# A nanobody against an ANR family transcriptional regulator

The target is an ANR family transcriptional regulator from Serratia.

Target sequence: MSTLSDETPLDMSDALTPQARLRAVMQQAAQFERDGLFDDATLCWQRGAELSARENERHWCEARALLCQKRGLRGDDVYTR

Starting nanobody, numbered sequentially along the chain: QVQLQESGGGLVQPGGSLRLSCAASGTGFDLLFAGWYRQAPGKERELVASIFGSGTTKYAESVEGRFTISRDNVKNTLYLQMNSLKPEDTAMYYCRDKFDGSWGQGTQVTVSS

The predicted pose of the binder on its target:
């Protein structure tokens, strides 16, 4: 059974800056990894790479995405088929 | 940026069903945290259901087993199937990506005898 975490976006405040959006995406990707949701972590890190303005940030996100992808292919995902 | 337009709300009797639609334009629905939110009169907006990039879904406890979120990437459309509706489900319903900062107009769902 899945239960939602009640973490809302910044709907009552200023729109996220590009850097804040990147940070939020990276935090969510890391949470997916901690939860064992490696397919979702992969997609979230790939999105982080797309949002990165700097090459070292992009390369970091790409490296994490690849590691998570390998974990998902090994069947390490909490939602294994 | 994704622009979202909700539709499908209406008046329905308790126990009834409705299917909400959310049409997306801009970047498609391969976004990572599409979700439905609702706001009842006098209450804060709450997250009802989320669908993640892989297709994983999560639901608020109050709607678990009654509501189903889904996504059609070909049509760029997010859906919320609402079954066994109760008066407490009466609210304005909004779709949104978690990391997108804008809200649409929403679609009103009213469950009343």
């Amino acid at each position: 059974m899945s239960t939602l975490s009640d973490e809302t976006p910044l709907d009552m405040s200023d729109a996220l800056t590009p850097q804040a959006r990147l940070r939020a995406v990276m935090q969510q990707a890391a949470q997916f990894e901690r939860d064992g949701l490696f397919d979702d972590a992969t997609l979230c890190w790939q999105r982080g790479a797309e949002l990165s303005a700097r090459e070292n940030e992009r390369h970091w996100c790409e490296a994490r995405a690849l590691l998570c992808q390998k974990r998902g292919l090994r069947g390490d995902d909490v939602y294994t088929r | 940026q994704v622009q979202l337009q909700e539709s499908g709300g209406g008046l329905v009797q308790p126990g009834g069903s409705l299917r909400l639609s959310c049409a997306a334009s801009g970047t498609g629905f391969d976004l990572l945290f599409a979700g439905w939110y609702r706001q009842a009169p006098g209450k804060e907006r709450e997250l009802v259901a989320s669908i993640f990039g892989s297709g994983t879904t999560k639901y608020a406890e109050s709607v678990e087993g009654r509501f189903t979120i889904s996504r059609d990437n070909v049509k760029n459309t997010l859906y919320l199937q609402m079954n066994s509706l109760k008066p407490e489900d009466t609210a304005m319903y909004y779709c949104r990506d978690k990391f997108d900062g804008s809200w649409g107009q929403g679609t009103q769902v009213t469950v009343s005898s």

All structures and binding effects described here are model predictions, not experimental findings.

## F33->R, T57->S and F99->L

Relative to the starting design, which is the first baseline, F33->R, T57->S and F99->L make the predicted interaction with the target weaker. The substitutions put a charge in place of a ring in CDR1, remove a methyl group in CDR2 and shrink a hydrophobic side chain in CDR3. Neither design can be placed reliably on the target, so contacts cannot explain the difference.

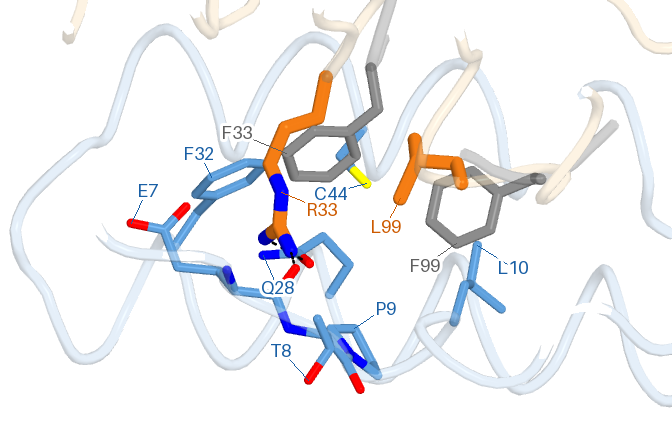
F99->L and F33->R, with old side chains in gray, new ones in orange and target residues, including L10, Q28, F32 and C44, in blue. Dashes in these pictures mark polar contacts in a single prediction; the text counts only contacts that most of the models share.

## F52->A

Predicted binding after F52->A is worse than that of the baseline. Alanine cuts this CDR2 side chain back to a methyl group. The ring may supply useful nonpolar surface, although neither design has a dependable binding orientation to show where.

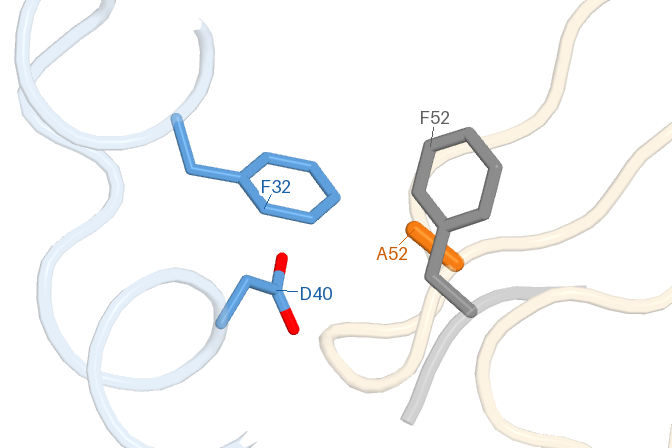
F52->A with target F32 and D40.

## L32->F, F33->L and G53->R

The expectation is that L32->F, F33->L and G53->R together strengthen binding. A defined complex now emerges. In CDR1, binder F32 lies against target C44 and R47, and binder L33 against target Q28. In CDR2, binder R53 sits near target R47, a pairing of positive charges that would ordinarily repel. The new packing may outweigh that cost, but this mutant cannot apportion the credit. All three substitutions enter the baseline.

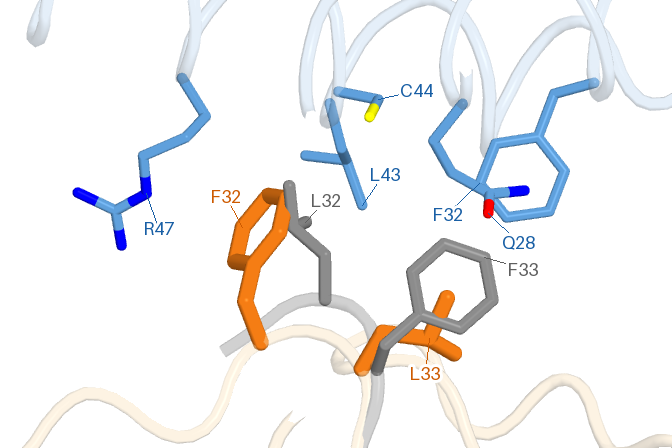
L32->F and F33->L with target Q28, F32, L43, C44 and R47.

## F52->Y, S54->T and F99->T

There is reason to expect that F52->Y, S54->T and F99->T make binding much weaker. In the baseline, binder F52 nestles among target F32, D40, L43 and C44, binder S54 hydrogen-bonds to target D40, and binder F99 covers target A24, V25 and Q28. The mutant has no reliable placement. Making both aromatic positions more polar while adding a branch beside the serine hydroxyl plausibly disturbs several contacts at once.

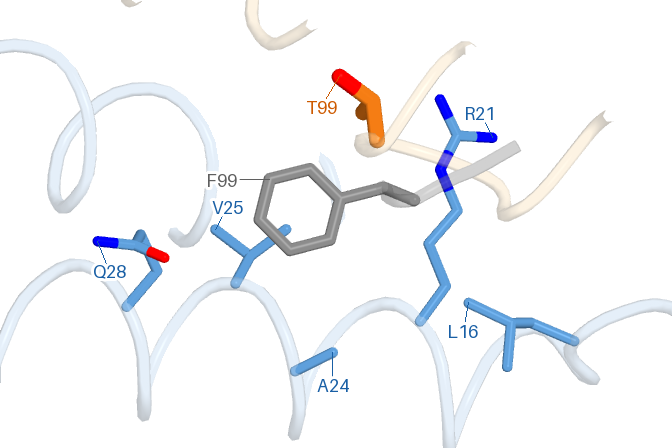
F99->T, overlaid on the baseline pose, with target A24, V25 and Q28.

## F52->D, S54->D and K58->F

With F52->D, S54->D and K58->F, the nanobody is predicted to rank far below the baseline, and its orientation becomes uncertain. Binder K58 has no persistent partner at this stage, whereas binder F52 and S54 both meet target D40. Aspartates there would exchange ring packing and a hydrogen bond for repulsion between carboxylates, a likely source of the loss.

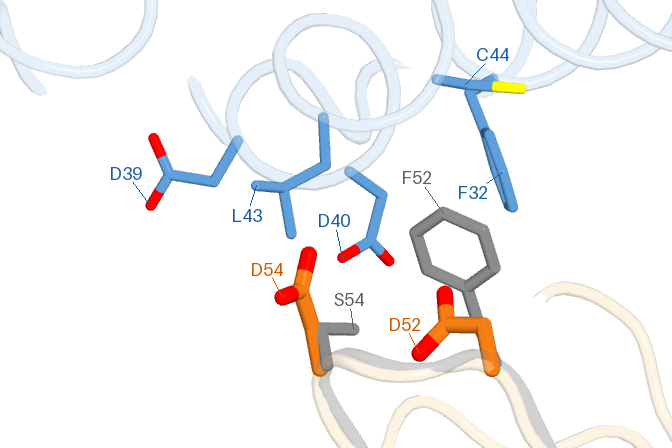
F52->D and S54->D, overlaid on the baseline pose, with target F32, D39, D40 and L43.

## F32->L, L33->Y and F99->L

Computed against the baseline, the outcome of F32->L, L33->Y and F99->L is strongly negative for binding. The leucines remove rings from target C44 and R47 and from target A24, V25 and Q28, while tyrosine adds bulk where binder L33 meets that same glutamine. The surfaces may no longer match, though no trustworthy complex is available to confirm it.

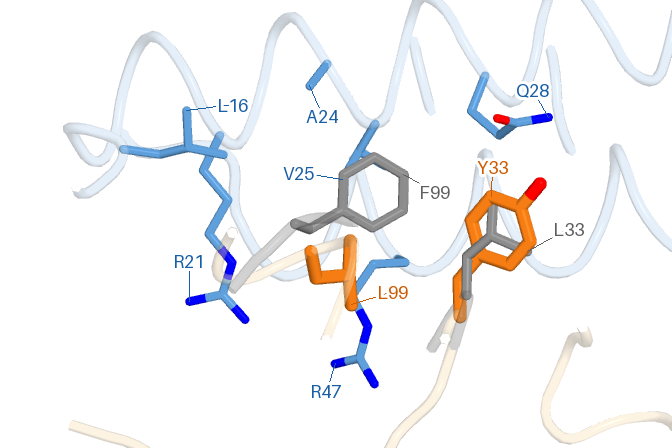
F99->L and L33->Y, overlaid on the baseline pose, with target A24, V25, Q28 and R47.

## D30->Y, T56->S and K58->N

Relative to the baseline, D30->Y, T56->S and K58->N make the modelled interaction much weaker, with no settled geometry. Binder D30 forms a salt bridge with target R47, which neutral tyrosine cannot reproduce. Serine could in principle keep the hydrogen bond from binder T56 to target D40, and binder K58 has no stable contact to lose. The missing charge is thus the likeliest cause, although it is not tested alone.

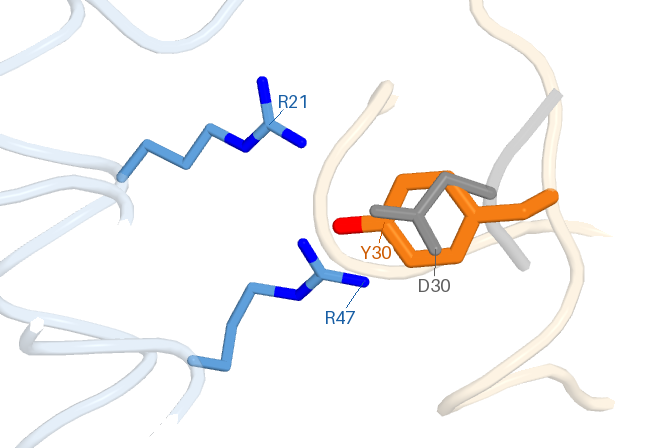
D30->Y, overlaid on the baseline pose, with target R21 and R47.

## F32->Y, T56->I and F99->L

Predicted binding after F32->Y, T56->I and F99->L is far worse than that of the baseline. Tyrosine adds a hydroxyl to the ring facing target C44 and R47, isoleucine removes the hydroxyl that bonds to target D40, and leucine offers less surface to target A24, V25 and Q28. Any of these could contribute, and the mutant cannot be positioned with confidence.

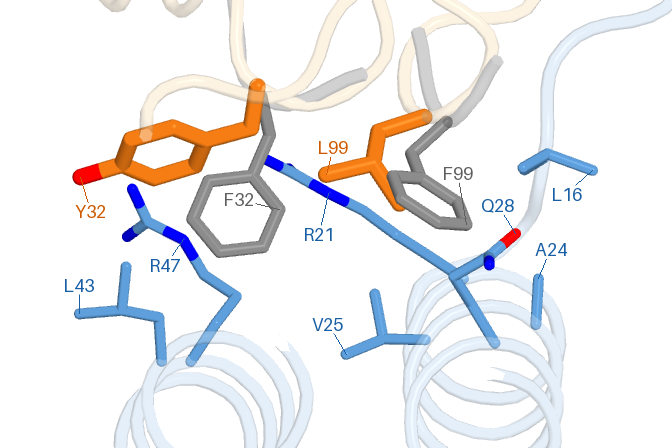
F99->L and F32->Y, overlaid on the baseline pose, with target A24, V25, Q28, L43 and R47.

## F52->Y

The expectation is that F52->Y alone weakens binding. The only addition is a hydroxyl on the ring that sits among target F32, D40, L43 and C44, yet the complex loses its definition. This largely nonpolar site probably lacks either the room or a suitable hydrogen-bond partner at the tip of the ring.

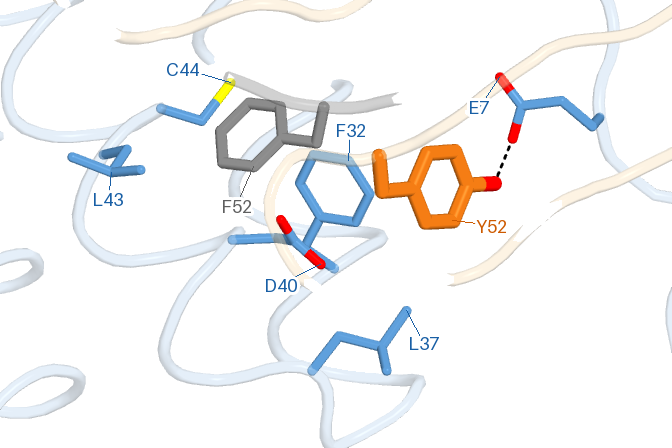
F52->Y with target F32, L37, D40, L43 and C44.

## F32->L, L33->F and K98->N

There is reason to expect that F32->L, L33->F and K98->N make binding much weaker. The first two restore the starting CDR1, and like the starting design this mutant has no clear binding mode. In CDR3, asparagine may also be too short to keep the hydrogen bond that binder K98 makes to target Q28.

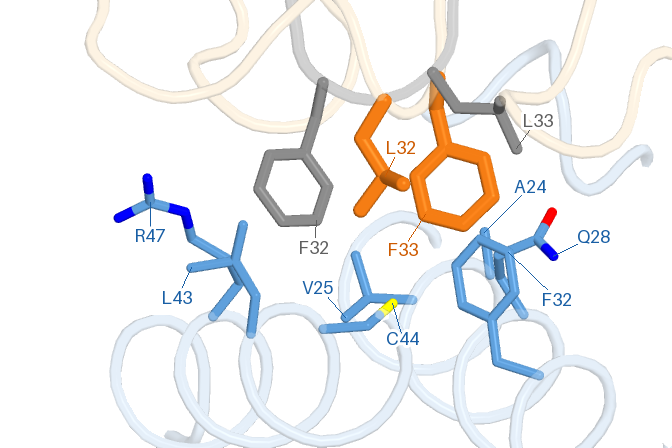
F32->L and L33->F with target Q28, F32, C44 and R47.

## F32->L

With F32->L alone, the nanobody is predicted to rank below the baseline. It shifts on the target, and the leucine keeps contact with target R47 but no longer reaches target C44. In this background, the larger ring appears necessary to span both residues.

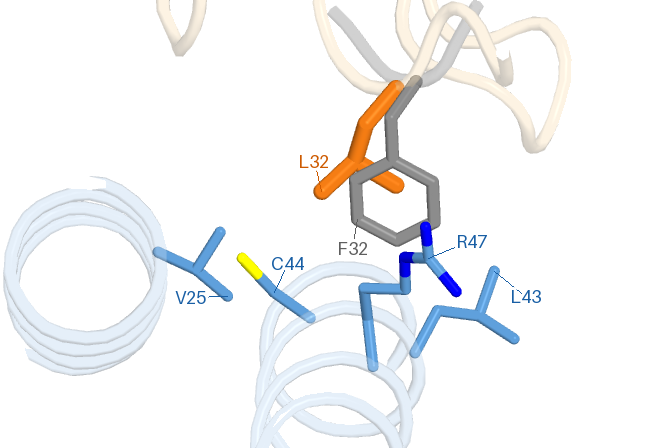
F32->L with target V25, L43, C44 and R47.

## R53->P

Computed against the baseline, the outcome of R53->P is positive for binding. Proline removes the positive charge near target R47 and rests against target F32 and L43. Relief of repulsion and added nonpolar contact probably both help, and proline may also stiffen CDR2.

The nanobody moves as well. Binder F32 gains contact with target L43, binder L33 with target F32, and binder F52 with target L37. In exchange, binder F52 leaves target L43 and C44, and binder T56 loses its hydrogen bond to target D40. This mutant becomes the baseline.

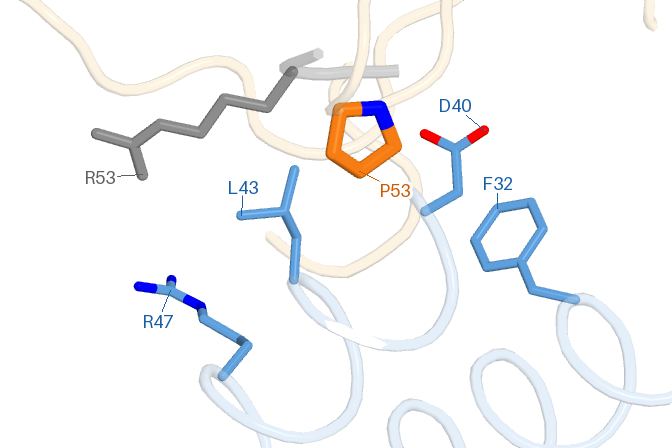
R53->P with target F32, D40, L43 and R47.

## F52->M, S54->Y and R96->N

Relative to the new baseline, F52->M, S54->Y and R96->N make the predicted interaction much weaker. Methionine keeps the ring's partners, target F32, L37 and D40. Binder Y54 lies against target D39, D40 and L43 and retains the backbone hydrogen bond to D40, but the serine's side-chain bond is gone. Position 96 trades glancing contacts with target L10, D11 and S13 for an equally faint one with target M12.

The complex shifts, separating binder L33 from target F32. Touching the same neighbours is apparently no replacement for a flat ring or a well-placed hydroxyl, though the individual effects are unresolved.

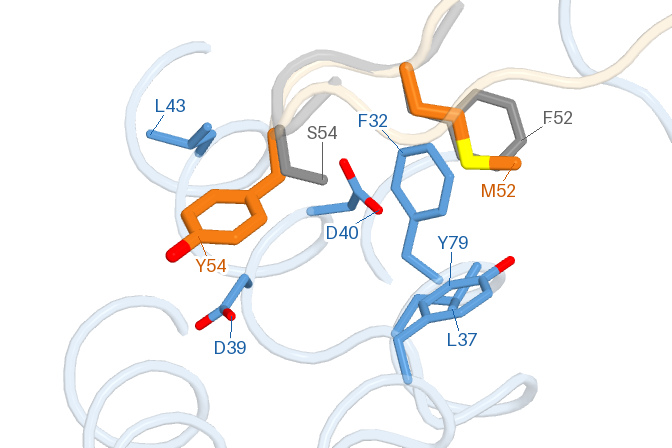
F52->M and S54->Y with target F32, L37, D39, D40 and L43.

## K58->Y

Modelled binding after K58->Y is worse than that of the baseline. In the present complex, binder K58 of CDR2 lies along target L4 and hydrogen-bonds to target Y79. Tyrosine maintains neither contact, which suggests that the site suits a flexible chain with a polar tip better than a rigid ring.

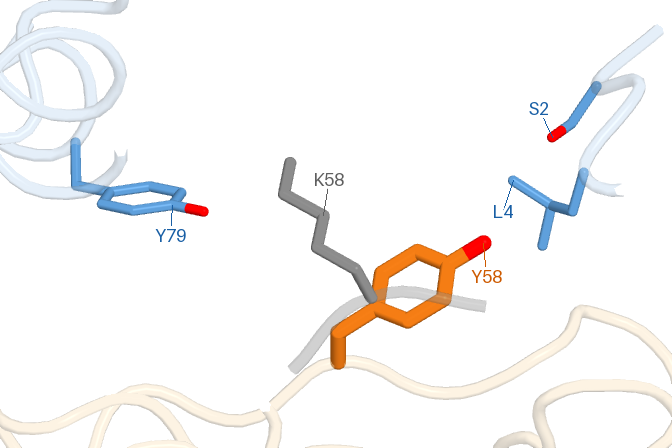
K58->Y with target S2, L4 and Y79.

## F32->Y, F52->Y and P53->A

The expectation is that F32->Y, F52->Y and P53->A greatly weaken binding. No dependable complex remains. Hydroxyls are added to one ring facing target L43, C44 and R47 and another facing target F32, L37 and D40, while alanine gives up proline's rigidity and some of its surface against target F32 and L43. The result agrees with the earlier cost of F52->Y alone, though the other substitutions may add to it.

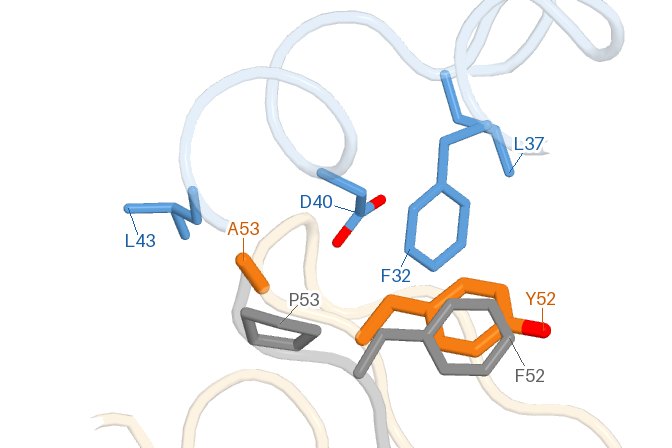
F52->Y and P53->A with target F32, L37, D40 and L43.

## F32->L in the P53 background

There is reason to expect that F32->L now makes binding neither stronger nor weaker. Leucine loses target L43 but this time holds both target C44 and R47. Elsewhere, the backbone of binder G28 hydrogen-bonds to target R47, binder Y37 bonds to the backbone of target L10, and binder K58 forms a salt bridge with target E7. These gains may offset the smaller side chain, so the cost of a substitution seems to depend on its surroundings. The baseline keeps F32.

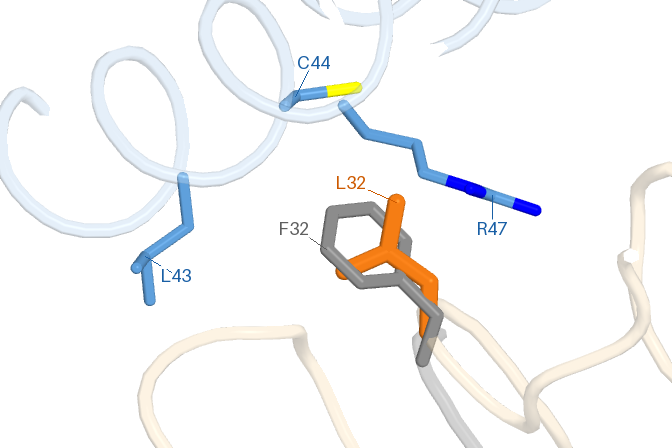
F32->L with target L43, C44 and R47.

## F29->S, F32->L and S102->L

With F29->S, F32->L and S102->L, the nanobody is predicted to rank above the baseline. In CDR1, binder S29 just grazes target R21, where the phenylalanine had no lasting contact, and binder L32 retains target C44 and R47 without reaching L43. Position 102 in CDR3 has no steady partner before or after. The nanobody shifts, and its F52 parts from target L37.

These contacts do not explain the gain. Since F32->L alone is neutral in this background, an indirect effect of position 29 or 102 on loop shape is possible. All three substitutions are kept.

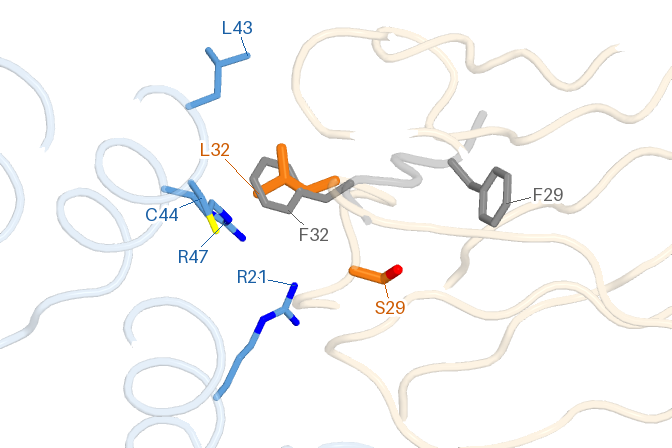
F32->L and F29->S with target R21, L43, C44 and R47.

## The resulting design: F29->S, F33->L, G53->P and S102->L

This last mutant is the best design overall, with position 32 back at its original leucine. It is predicted to bind far better than the start, and its modelled interface carries moderate confidence.

Final sequence: QVQLQESGGGLVQPGGSLRLSCAASGTGSDLLLAGWYRQAPGKERELVASIFPSGTTKYAESVEGRFTISRDNVKNTLYLQMNSLKPEDTAMYYCRDKFDGLWGQGTQVTVSS

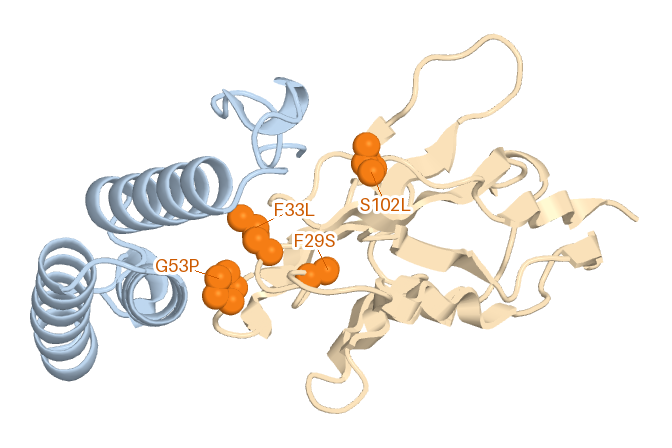
The whole final complex, with the target in pale blue, the binder in pale orange and side chains that differ from the start as orange spheres.

## What the target wants from a binder

The predictions favor nonpolar side chains fitted against the target's helices. Binder F52 and P53 cover target F32 and D40, with the proline also reaching target L43. Binder L33 meets target L4, Q28 and F32, and binder framework residue L47 also contacts L4. Binder F99 spans target A24, V25, Q28 and C44, and every mutant replacing it fares worse, although none changes it alone. Binder position 32, against target C44 and R47, accepts leucine or phenylalanine once P53 is present.

Matched polar groups complete the modelled interface. Binder D30 and R96 form salt bridges with target R47 and D11, respectively. Hydrogen bonds join the small binder S54 to target D40, the long binder K98 to target Q28, and the backbone of binder G28 to target R21.

Single substitutions argue against alanine or tyrosine at binder position 52 and tyrosine at 58, and for proline over arginine at 53. With less certainty, the combined mutants argue against placing acids near target D40, enlarging binder S54, putting an aromatic ring at binder position 33, or removing the charge of binder D30.